Engineer: A methionine, with its flexible, sulfur-bearing side chain, sits in a helix at the site in question on a LexA family transcriptional regulator from Escherichia coli. The binder is a nanobody, numbered sequentially along its chain.

The target sequence is: MTTLTQCQQQVLDMLISYQKERGFPPTNQEVATMLGYRSVNAAVEHLRALEKKGVITIKRGVARGITLHTAVPDDDRDGAGLTRSLM

The starting design is: QVQLQESGGGLVQAGGSLRLSCAVSGSGLVIQDMDWYRQAPGKQRELVASLPFVRDAKYADSVKGRFTITRDNAKNTVYLQMNSLKPEDTAVYYCHAALISLRGPYRRYHYWGQGTQVTVSS

This is the structural model for those sequences.
């Protein structure tokens, strides 16, 4: 029962795109920048909402500690990247 | 290279409808804002509709209830549905995007399309 709001899905898709292109997850500050926030706190709120929904895990005290999860039954490769169009 | 390409303009009678499209080409992009502007002859370019990444479309008062902006993130395309067109809607319509490239310097960039003509006859 993992239903994301449109906003939550957009943030998740952005995390997937970042990891696909860079090979590692973004820092909290990088997420803030991509979402257009000046404050890391607003970005962290989005990330915690995704973690509460079970689509990511966030390690505390670790730079780039975001782990993406996939719930789809179709094949996915190791790591968190999906082949999605850029937004 | 990032390119914006508008389409869907043309000549239409008053009361008619048009749907403009703007496709953003390029790889490794996070597109934050997508907007439509217009410029009538002899006037300054004005914002018509704005669709930020975190949603709530905003519209110029002159088009509220008649125009609708939407985006398709899978295609990196923004649309402007224009209904109940009036002669005063005649203008060149420009697409604008604000974005971050994941493959270049970590900065916010602004791009404009070349424009598409909309002409509304009475």
């Amino acid at each position: 029962m993992t239903t994301l709001t449109q906003c939550q899905q957009q943030v998740l898709d952005m995390l997937i795109s970042y990891q696909k292109e860079r090979g590692f997850p973004p820092t909290n500050q990088e997420v803030a920048t991509m979402l257009g926030y000046r404050s890391v706190n607003a970005a962290v709120e989005h990330l915690r909402a995704l973690e509460k929904k079970g689509v990511i895990t966030i390690k505390r005290g670790v730079a780039r500690g975001i782990t993406l999860h996939t719930a789809v039954p179709d094949d996915d490769r190791d790591g968190a990247g999906l082949t999605r169009s850029l937004m | 290279q990032v390119q914006l390409q508008e389409s869907g303009g043309g000549l239409v009678q008053a009361g008619g409808s048009l749907r403009l499209s703007c496709a953003v080409s390029g790889s490794g992009l996070v597109i934050q804002d997508m907007d439509w502007y217009r410029q009538a002859p002899g006037k300054q370019r004005e914002l018509v509709a704005s669709l930020p990444f975190v949603r709530d479309a905003k519209y110029a008062d002159s088009v509220k209830g008649r125009f609708t902006i939407t985006r398709d993130n899978a295609k990196n395309t923004v649309y402007l549905q224009m209904n109940s067109l009036k002669p005063e809607d005649t203008a060149v319509y420009y697409c604008h995007a604000a974005l971050i490239s994941l493959r270049g310097p970590y900065r916010r960039y602004h791009y404009w399309g070349q424009g598409t003509q909309v002409t509304v006859s009475s």

Analyst: The structures are models, and every effect on binding is an estimate drawn from them, untested by experiment.

Engineer: What does phenylalanine in place of Ile100, in the binder's CDR3 loop, do?

Analyst: It is predicted to bind more tightly and becomes the best design so far. The starting design has no reliable placement on the target, whereas Phe100 rests against target Thr33 and Met34. An aromatic ring plausibly suits that methionine.

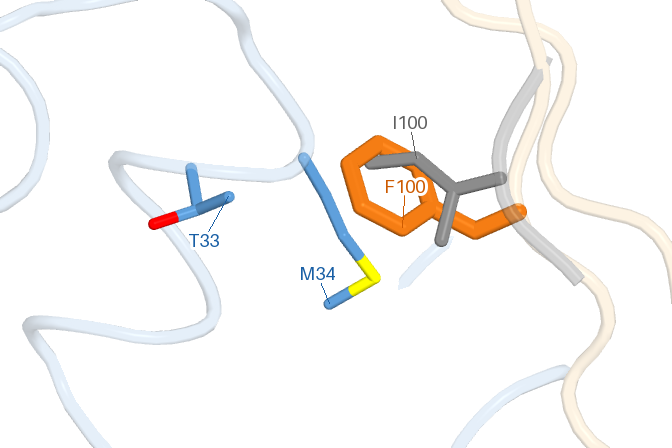
Phenylalanine in place of Ile100 beside target Thr33 and Met34, with the old side chain gray, the new one orange and target residues blue. Dashes in these pictures mark polar contacts in a single prediction; the text goes by what most predictions agree on, which may be fewer bonds.

Engineer: Building on that, what about tyrosine in place of Val54, in CDR2?

Analyst: That scores far below the best design so far, so valine stays. Val54 touches target Cys7, Leu35, Tyr37 and His46, but the variant cannot be placed with confidence. A large, rigid ring may not fit among them.

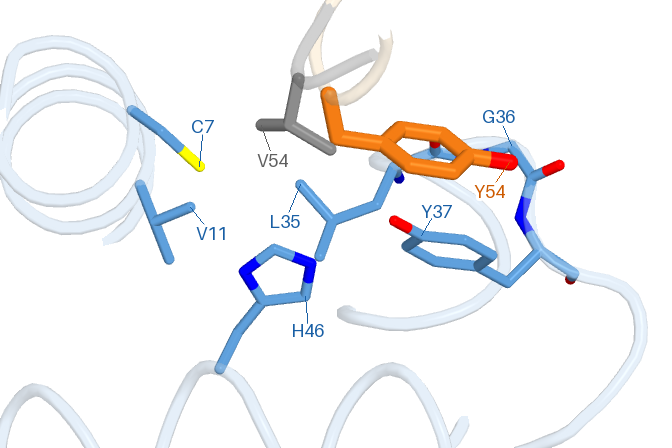
Tyrosine in place of Val54, overlaid on the earlier pose, with target Cys7, Leu35, Tyr37 and His46.

Engineer: And alanine in place of Val54, with asparagine in place of Asp33 in CDR1?

Analyst: This variant is predicted to bind far better, and both mutations carry forward. Ala54 keeps only the contact with target Cys7, and binder position 33 has no consistent contact before or after. Binder Gln32 gains packing against target Met34 and Leu35. Hydrogen bonds disappear between the binder's Phe53 backbone and target Gln10, and between binder Tyr106 and the target's Glu30 backbone. These shifts hardly explain so large a gain, and neither mutation can take sole credit.

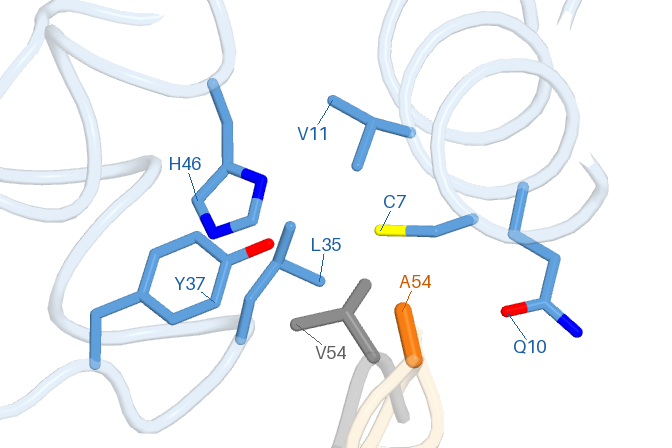
Alanine in place of Val54, with target Cys7, Leu35, Tyr37 and His46.

Engineer: How about methionine in place of Phe53 in CDR2, and isoleucine in place of Leu102 in CDR3?

Analyst: Predicted binding is much weaker, so neither is kept. Phe53 lies against target Gln10, Val11 and Leu35, and Leu102 against target Ser17, Tyr18 and Glu21. The variant has no dependable pose although both replacements are hydrophobic, suggesting that shape matters at one position or both.

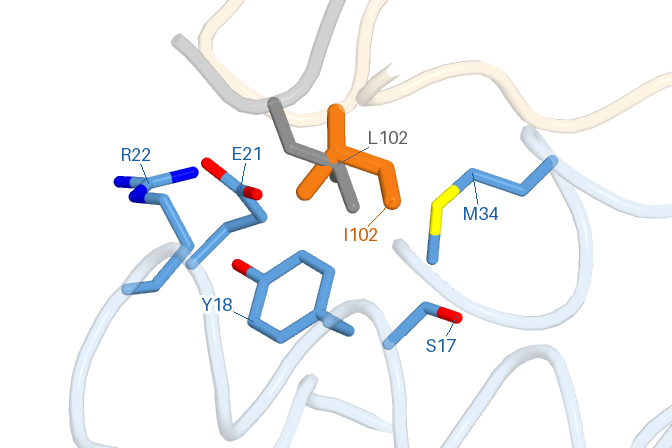
Isoleucine in place of Leu102, with target Ser17, Tyr18 and Glu21.

Engineer: Within CDR3, what of tyrosine in place of Phe100 and proline in place of Tyr106?

Analyst: The pair scores far below the best design so far and is dropped. Tyr100 still meets target Thr33 and Met34, but Pro106 loses Tyr106's contact with that methionine. Binder Gln32 gains a hydrogen bond to the target's Met34 backbone. The lost ring, proline's constrained backbone or the added hydroxyl could be responsible.

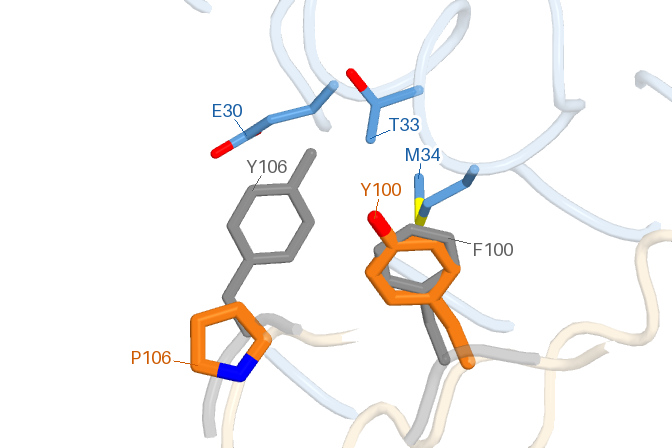
Tyrosine in place of Phe100 and proline in place of Tyr106, with target Glu30, Thr33 and Met34.

Engineer: What happens with phenylalanine in place of Val30, in CDR1, and histidine in place of Leu102?

Analyst: It is predicted to bind far worse and is set aside. The binder sits differently: where Val30 touches target Met14 and Met34, Phe30 meets target Asp13, Met14, Ser17 and Leu35. His102 leaves leucine's patch, hydrogen-bonding to target Gln9 and Asp13 and touching Leu12 and Ile16. The new bonds apparently do not make up for the old fit.

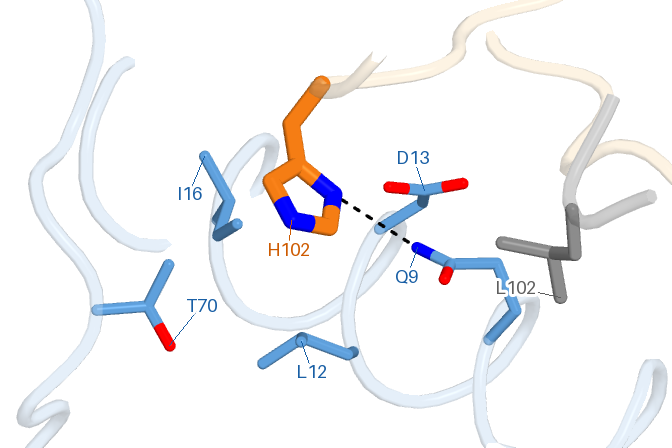
Histidine in place of Leu102, with the old binder overlaid on the new pose, near target Gln9, Leu12, Asp13 and Ile16.

Engineer: And serine in place of Leu102, with lysine in place of neighboring Arg103?

Analyst: Much weaker binding is predicted, and both are left behind. Arg103 packs against target Glu21 and forms a salt bridge with it, while the variant finds no convincing placement. Lysine keeps the charge, so the cause may be leucine's lost bulk or arginine's particular geometry.

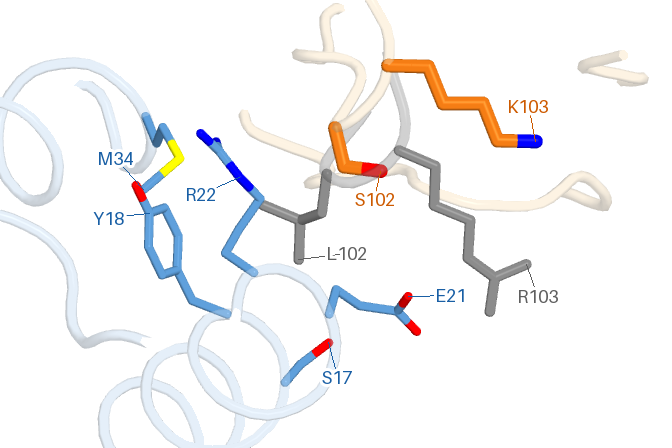
Serine in place of Leu102 and lysine in place of Arg103, overlaid on the earlier pose, with target Tyr18 and Glu21.

Engineer: In CDR1, what about alanine in place of both Gly28 and Val30?

Analyst: That scores far below the best design so far, which stands. Gly28 only grazes target Glu21, while Val30 spans target Met14 and Met34. With the alanines, the pose is uncertain. Alanine may be too short at 30, or the loop may need glycine's flexibility at 28.

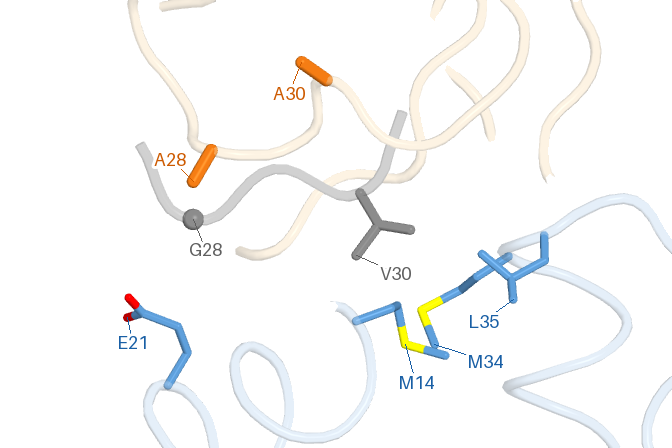
Alanine in place of Gly28 and Val30, overlaid on the earlier pose, with target Met14, Glu21 and Met34.

Engineer: How does leucine in place of Gln32, in CDR1, fare with tyrosine in place of Phe53?

Analyst: The variant is predicted to bind much worse and is not kept. Gln32 hydrogen-bonds to the target's Thr33 backbone and touches Met34, Leu35 and Gly36. No reliable pose remains, perhaps because leucine's side chain cannot make that bond, or because tyrosine's hydroxyl is awkward near target Val11 and Leu35.

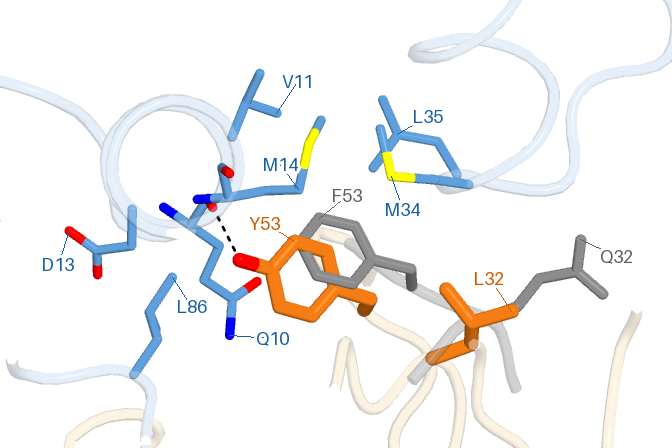
Leucine in place of Gln32 and tyrosine in place of Phe53, with target Gln10, Val11, Met34 and Leu35.

Engineer: What about serine in place of Phe100, alone?

Analyst: It is predicted to bind far more weakly, so phenylalanine stays. Without the ring against target Thr33 and Met34, the binder has no clear placement. This single mutation suggests that a small polar group cannot supply the packing needed here.

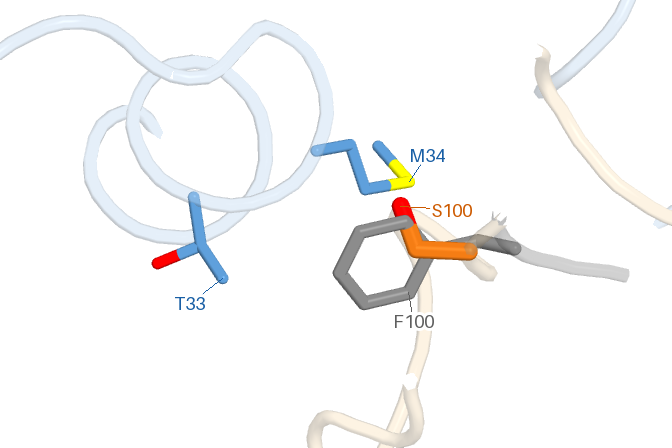
Serine in place of Phe100, overlaid on the earlier pose, with target Thr33 and Met34.

Engineer: And lysine in place of Arg108, also in CDR3?

Analyst: It scores about level with the best design so far and is not adopted. Arg108 just brushes target Thr33, and Lys108 makes no consistent contact, so there seems little to lose.

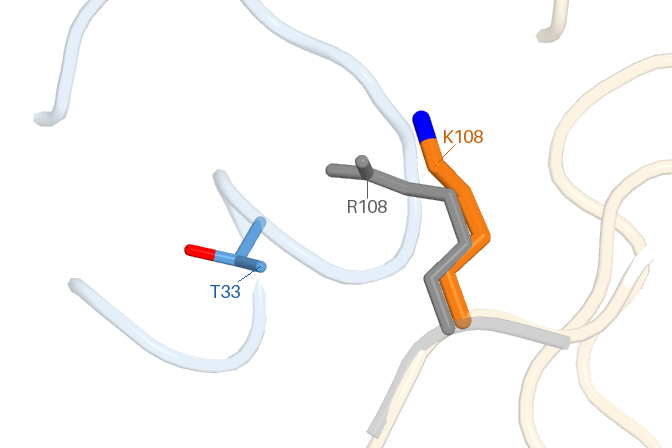
Lysine in place of Arg108, with target Thr33.

Engineer: What comes of leucine in place of Phe100 and methionine in place of Arg103?

Analyst: Predicted binding is far worse, and neither carries forward. The placement becomes doubtful. Leucine offers target Thr33 and Met34 no ring, and uncharged methionine cannot form the salt bridge to target Glu21. Either loss could matter.

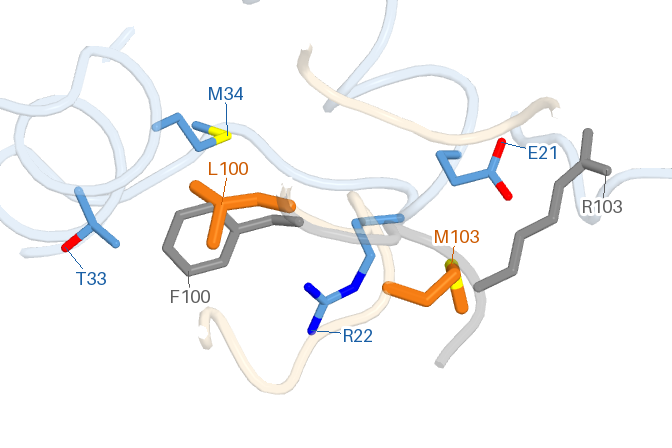
Leucine in place of Phe100 and methionine in place of Arg103, with target Glu21, Thr33 and Met34.

Engineer: How about threonine in place of Val30 and proline in place of Leu102?

Analyst: This scores far below the best design so far and is discarded. No trustworthy pose emerges. Threonine has valine's shape but would bring a hydroxyl to the target's methionines, while proline may bend CDR3 away from target Ser17 and Tyr18.

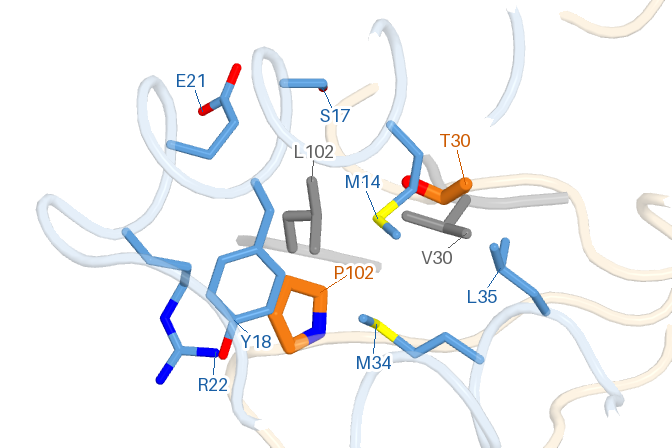
Threonine in place of Val30 and proline in place of Leu102, overlaid on the earlier pose, with target Met14, Tyr18 and Met34.

Engineer: And asparagine in place of Gly28, with tyrosine in place of Val30?

Analyst: Binding is predicted to be much weaker, so glycine and valine remain. The variant's position on the target is unresolved. Tyrosine may crowd valine's space by target Met14 and Met34, though asparagine could also disturb the loop.

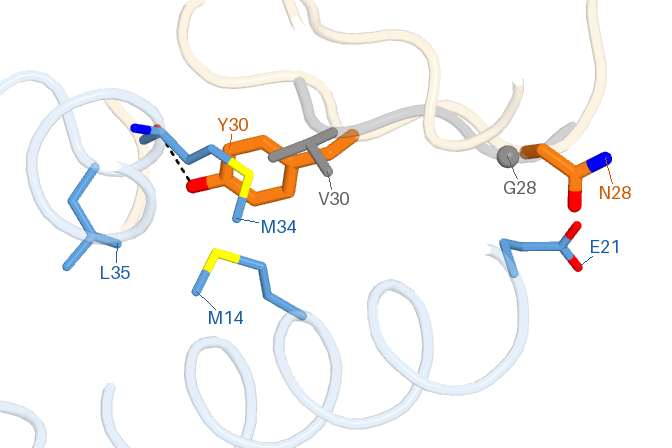
Asparagine in place of Gly28 and tyrosine in place of Val30, with target Met14, Glu21 and Met34.

Engineer: What about aspartate in place of Leu102 and alanine in place of Arg103?

Analyst: That variant is predicted to bind far worse and goes no further. It lacks a credible pose. The mutations remove leucine's packing surface and arginine's salt bridge, and the new negative charge would probably repel target Glu21.

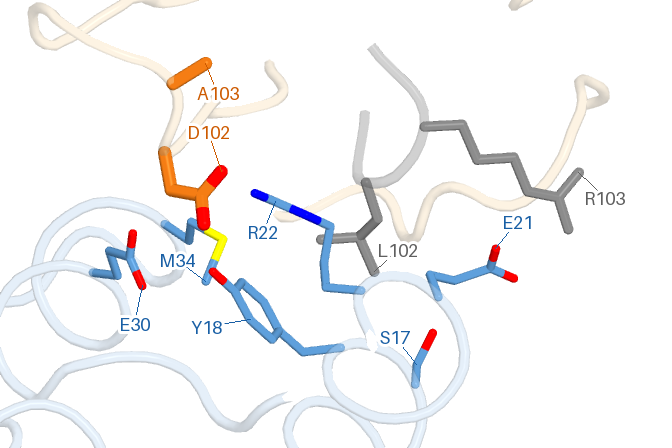
Aspartate in place of Leu102 and alanine in place of Arg103, overlaid on the earlier pose, with target Tyr18, Glu21 and Arg22.

Engineer: What does proline in place of Val30 do by itself?

Analyst: It scores far below the best design so far, and valine is retained. Contact with target Met14 and Met34 gives way to an uncertain placement. Proline is similar in size, so its ring and missing backbone hydrogen may be distorting CDR1.

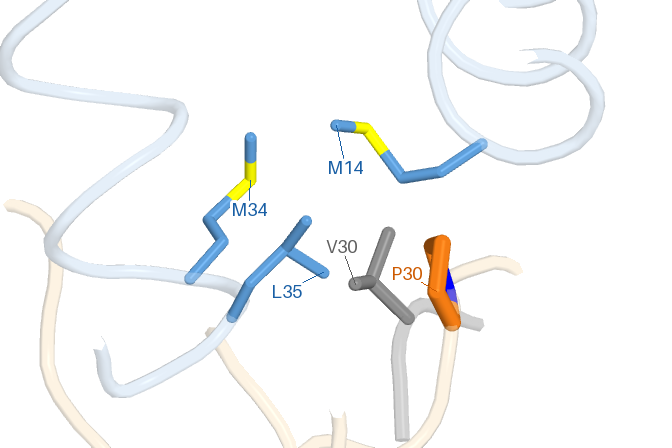
Proline in place of Val30, overlaid on the earlier pose, with target Met14, Met34 and Leu35.

Engineer: And valine in place of both Gln32 and Phe53?

Analyst: Far weaker binding is predicted, and both are dropped. The binder cannot be placed reliably. Valine cannot reproduce glutamine's side-chain hydrogen bonding near target Thr33, and at 53 it may fall short of target Gln10 and Leu35.

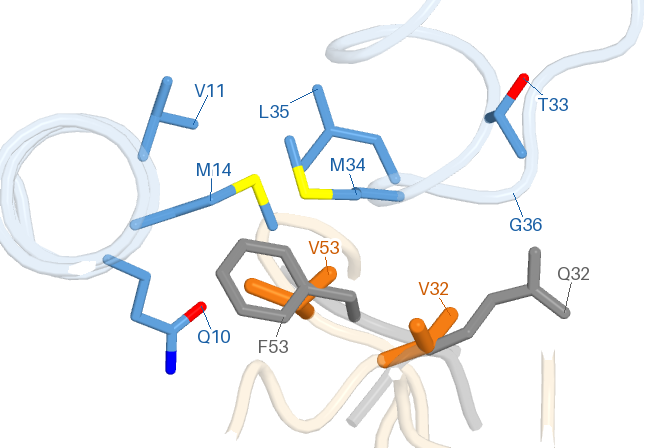
Valine in place of Gln32 and Phe53, with target Gln10, Thr33, Met34 and Leu35.

Engineer: What about isoleucine in place of Phe53 and glutamine in place of Ala54?

Analyst: This is predicted to bind more tightly and becomes the best design so far. Ile53 keeps target Gln10 and Leu35 but loses Val11. Where Ala54 touches only target Cys7, Gln54 packs against Cys7 and Tyr37, and hydrogen-bonds to the Cys7 backbone, Gln10 and Tyr37. Binder Leu102 also gains target Met34, while binder Gln32 loses target Leu35. Glutamine's flexible reach and polar tip plausibly help, but the two mutations are not separated.

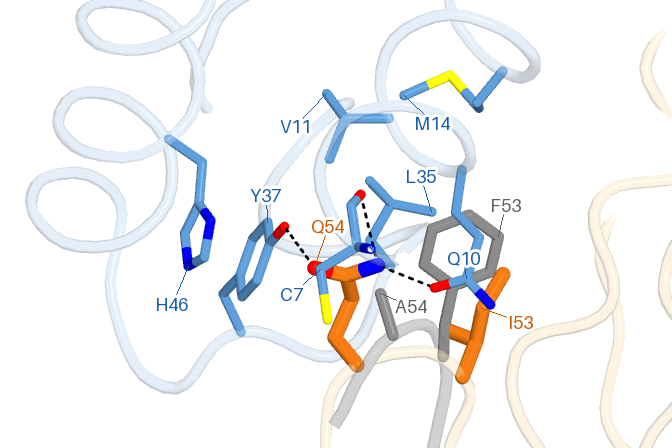
Isoleucine in place of Phe53 and glutamine in place of Ala54, with target Cys7, Gln10, Leu35 and Tyr37.

Engineer: On that design, what of asparagine in place of Lys58, in CDR2?

Analyst: Predicted binding is essentially unchanged, and lysine stays. Neither side chain makes lasting contact with the target, which probably explains it.

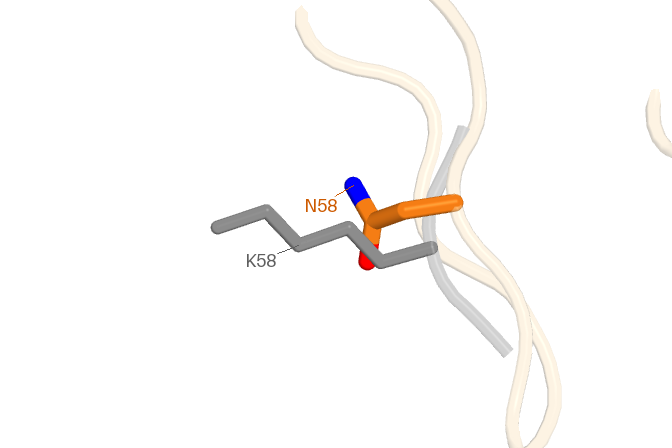
Asparagine in place of Lys58, with no target residue near enough to draw.

Engineer: Which design is best overall?

Analyst: The one carrying Asn33, Ile53, Gln54 and Phe100. It is predicted to bind far better than the start, with moderate confidence in its modeled interface.

Its sequence is: QVQLQESGGGLVQAGGSLRLSCAVSGSGLVIQNMDWYRQAPGKQRELVASLPIQRDAKYADSVKGRFTITRDNAKNTVYLQMNSLKPEDTAVYYCHAALFSLRGPYRRYHYWGQGTQVTVSS

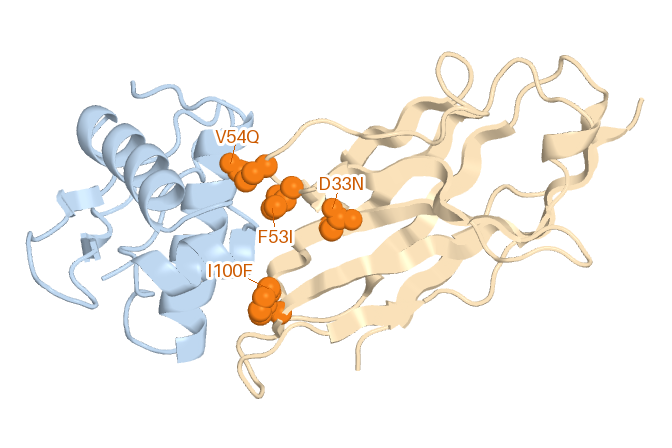
The whole final complex, with the target pale blue, the binder pale orange and side chains that differ from the start as orange spheres.

Engineer: So what does this target want from a binder?

Analyst: The predictions favor hydrophobic packing around target Met34, supplied by binder Val30, Phe100, Leu102 and Tyr106. Single mutations support phenylalanine over isoleucine or serine at 100, and valine over proline at 30. Around that core, they favor a positive Arg103 against target Glu21, and Gln32 bonding to the target's Thr33 backbone. In CDR2, they favor hydrophobic Ile53 against target Gln10 and Leu35, paired with flexible, polar Gln54 reaching target Cys7, Gln10 and Tyr37. Binder framework residue Asn73 also touches target Gln10.

They disfavor tyrosine at binder position 54, the prolines tried in the contact loops, and every variant that replaces Val30, Gln32, Leu102 or Arg103. Most of those variants pair two mutations, so the need for any one residue remains an inference.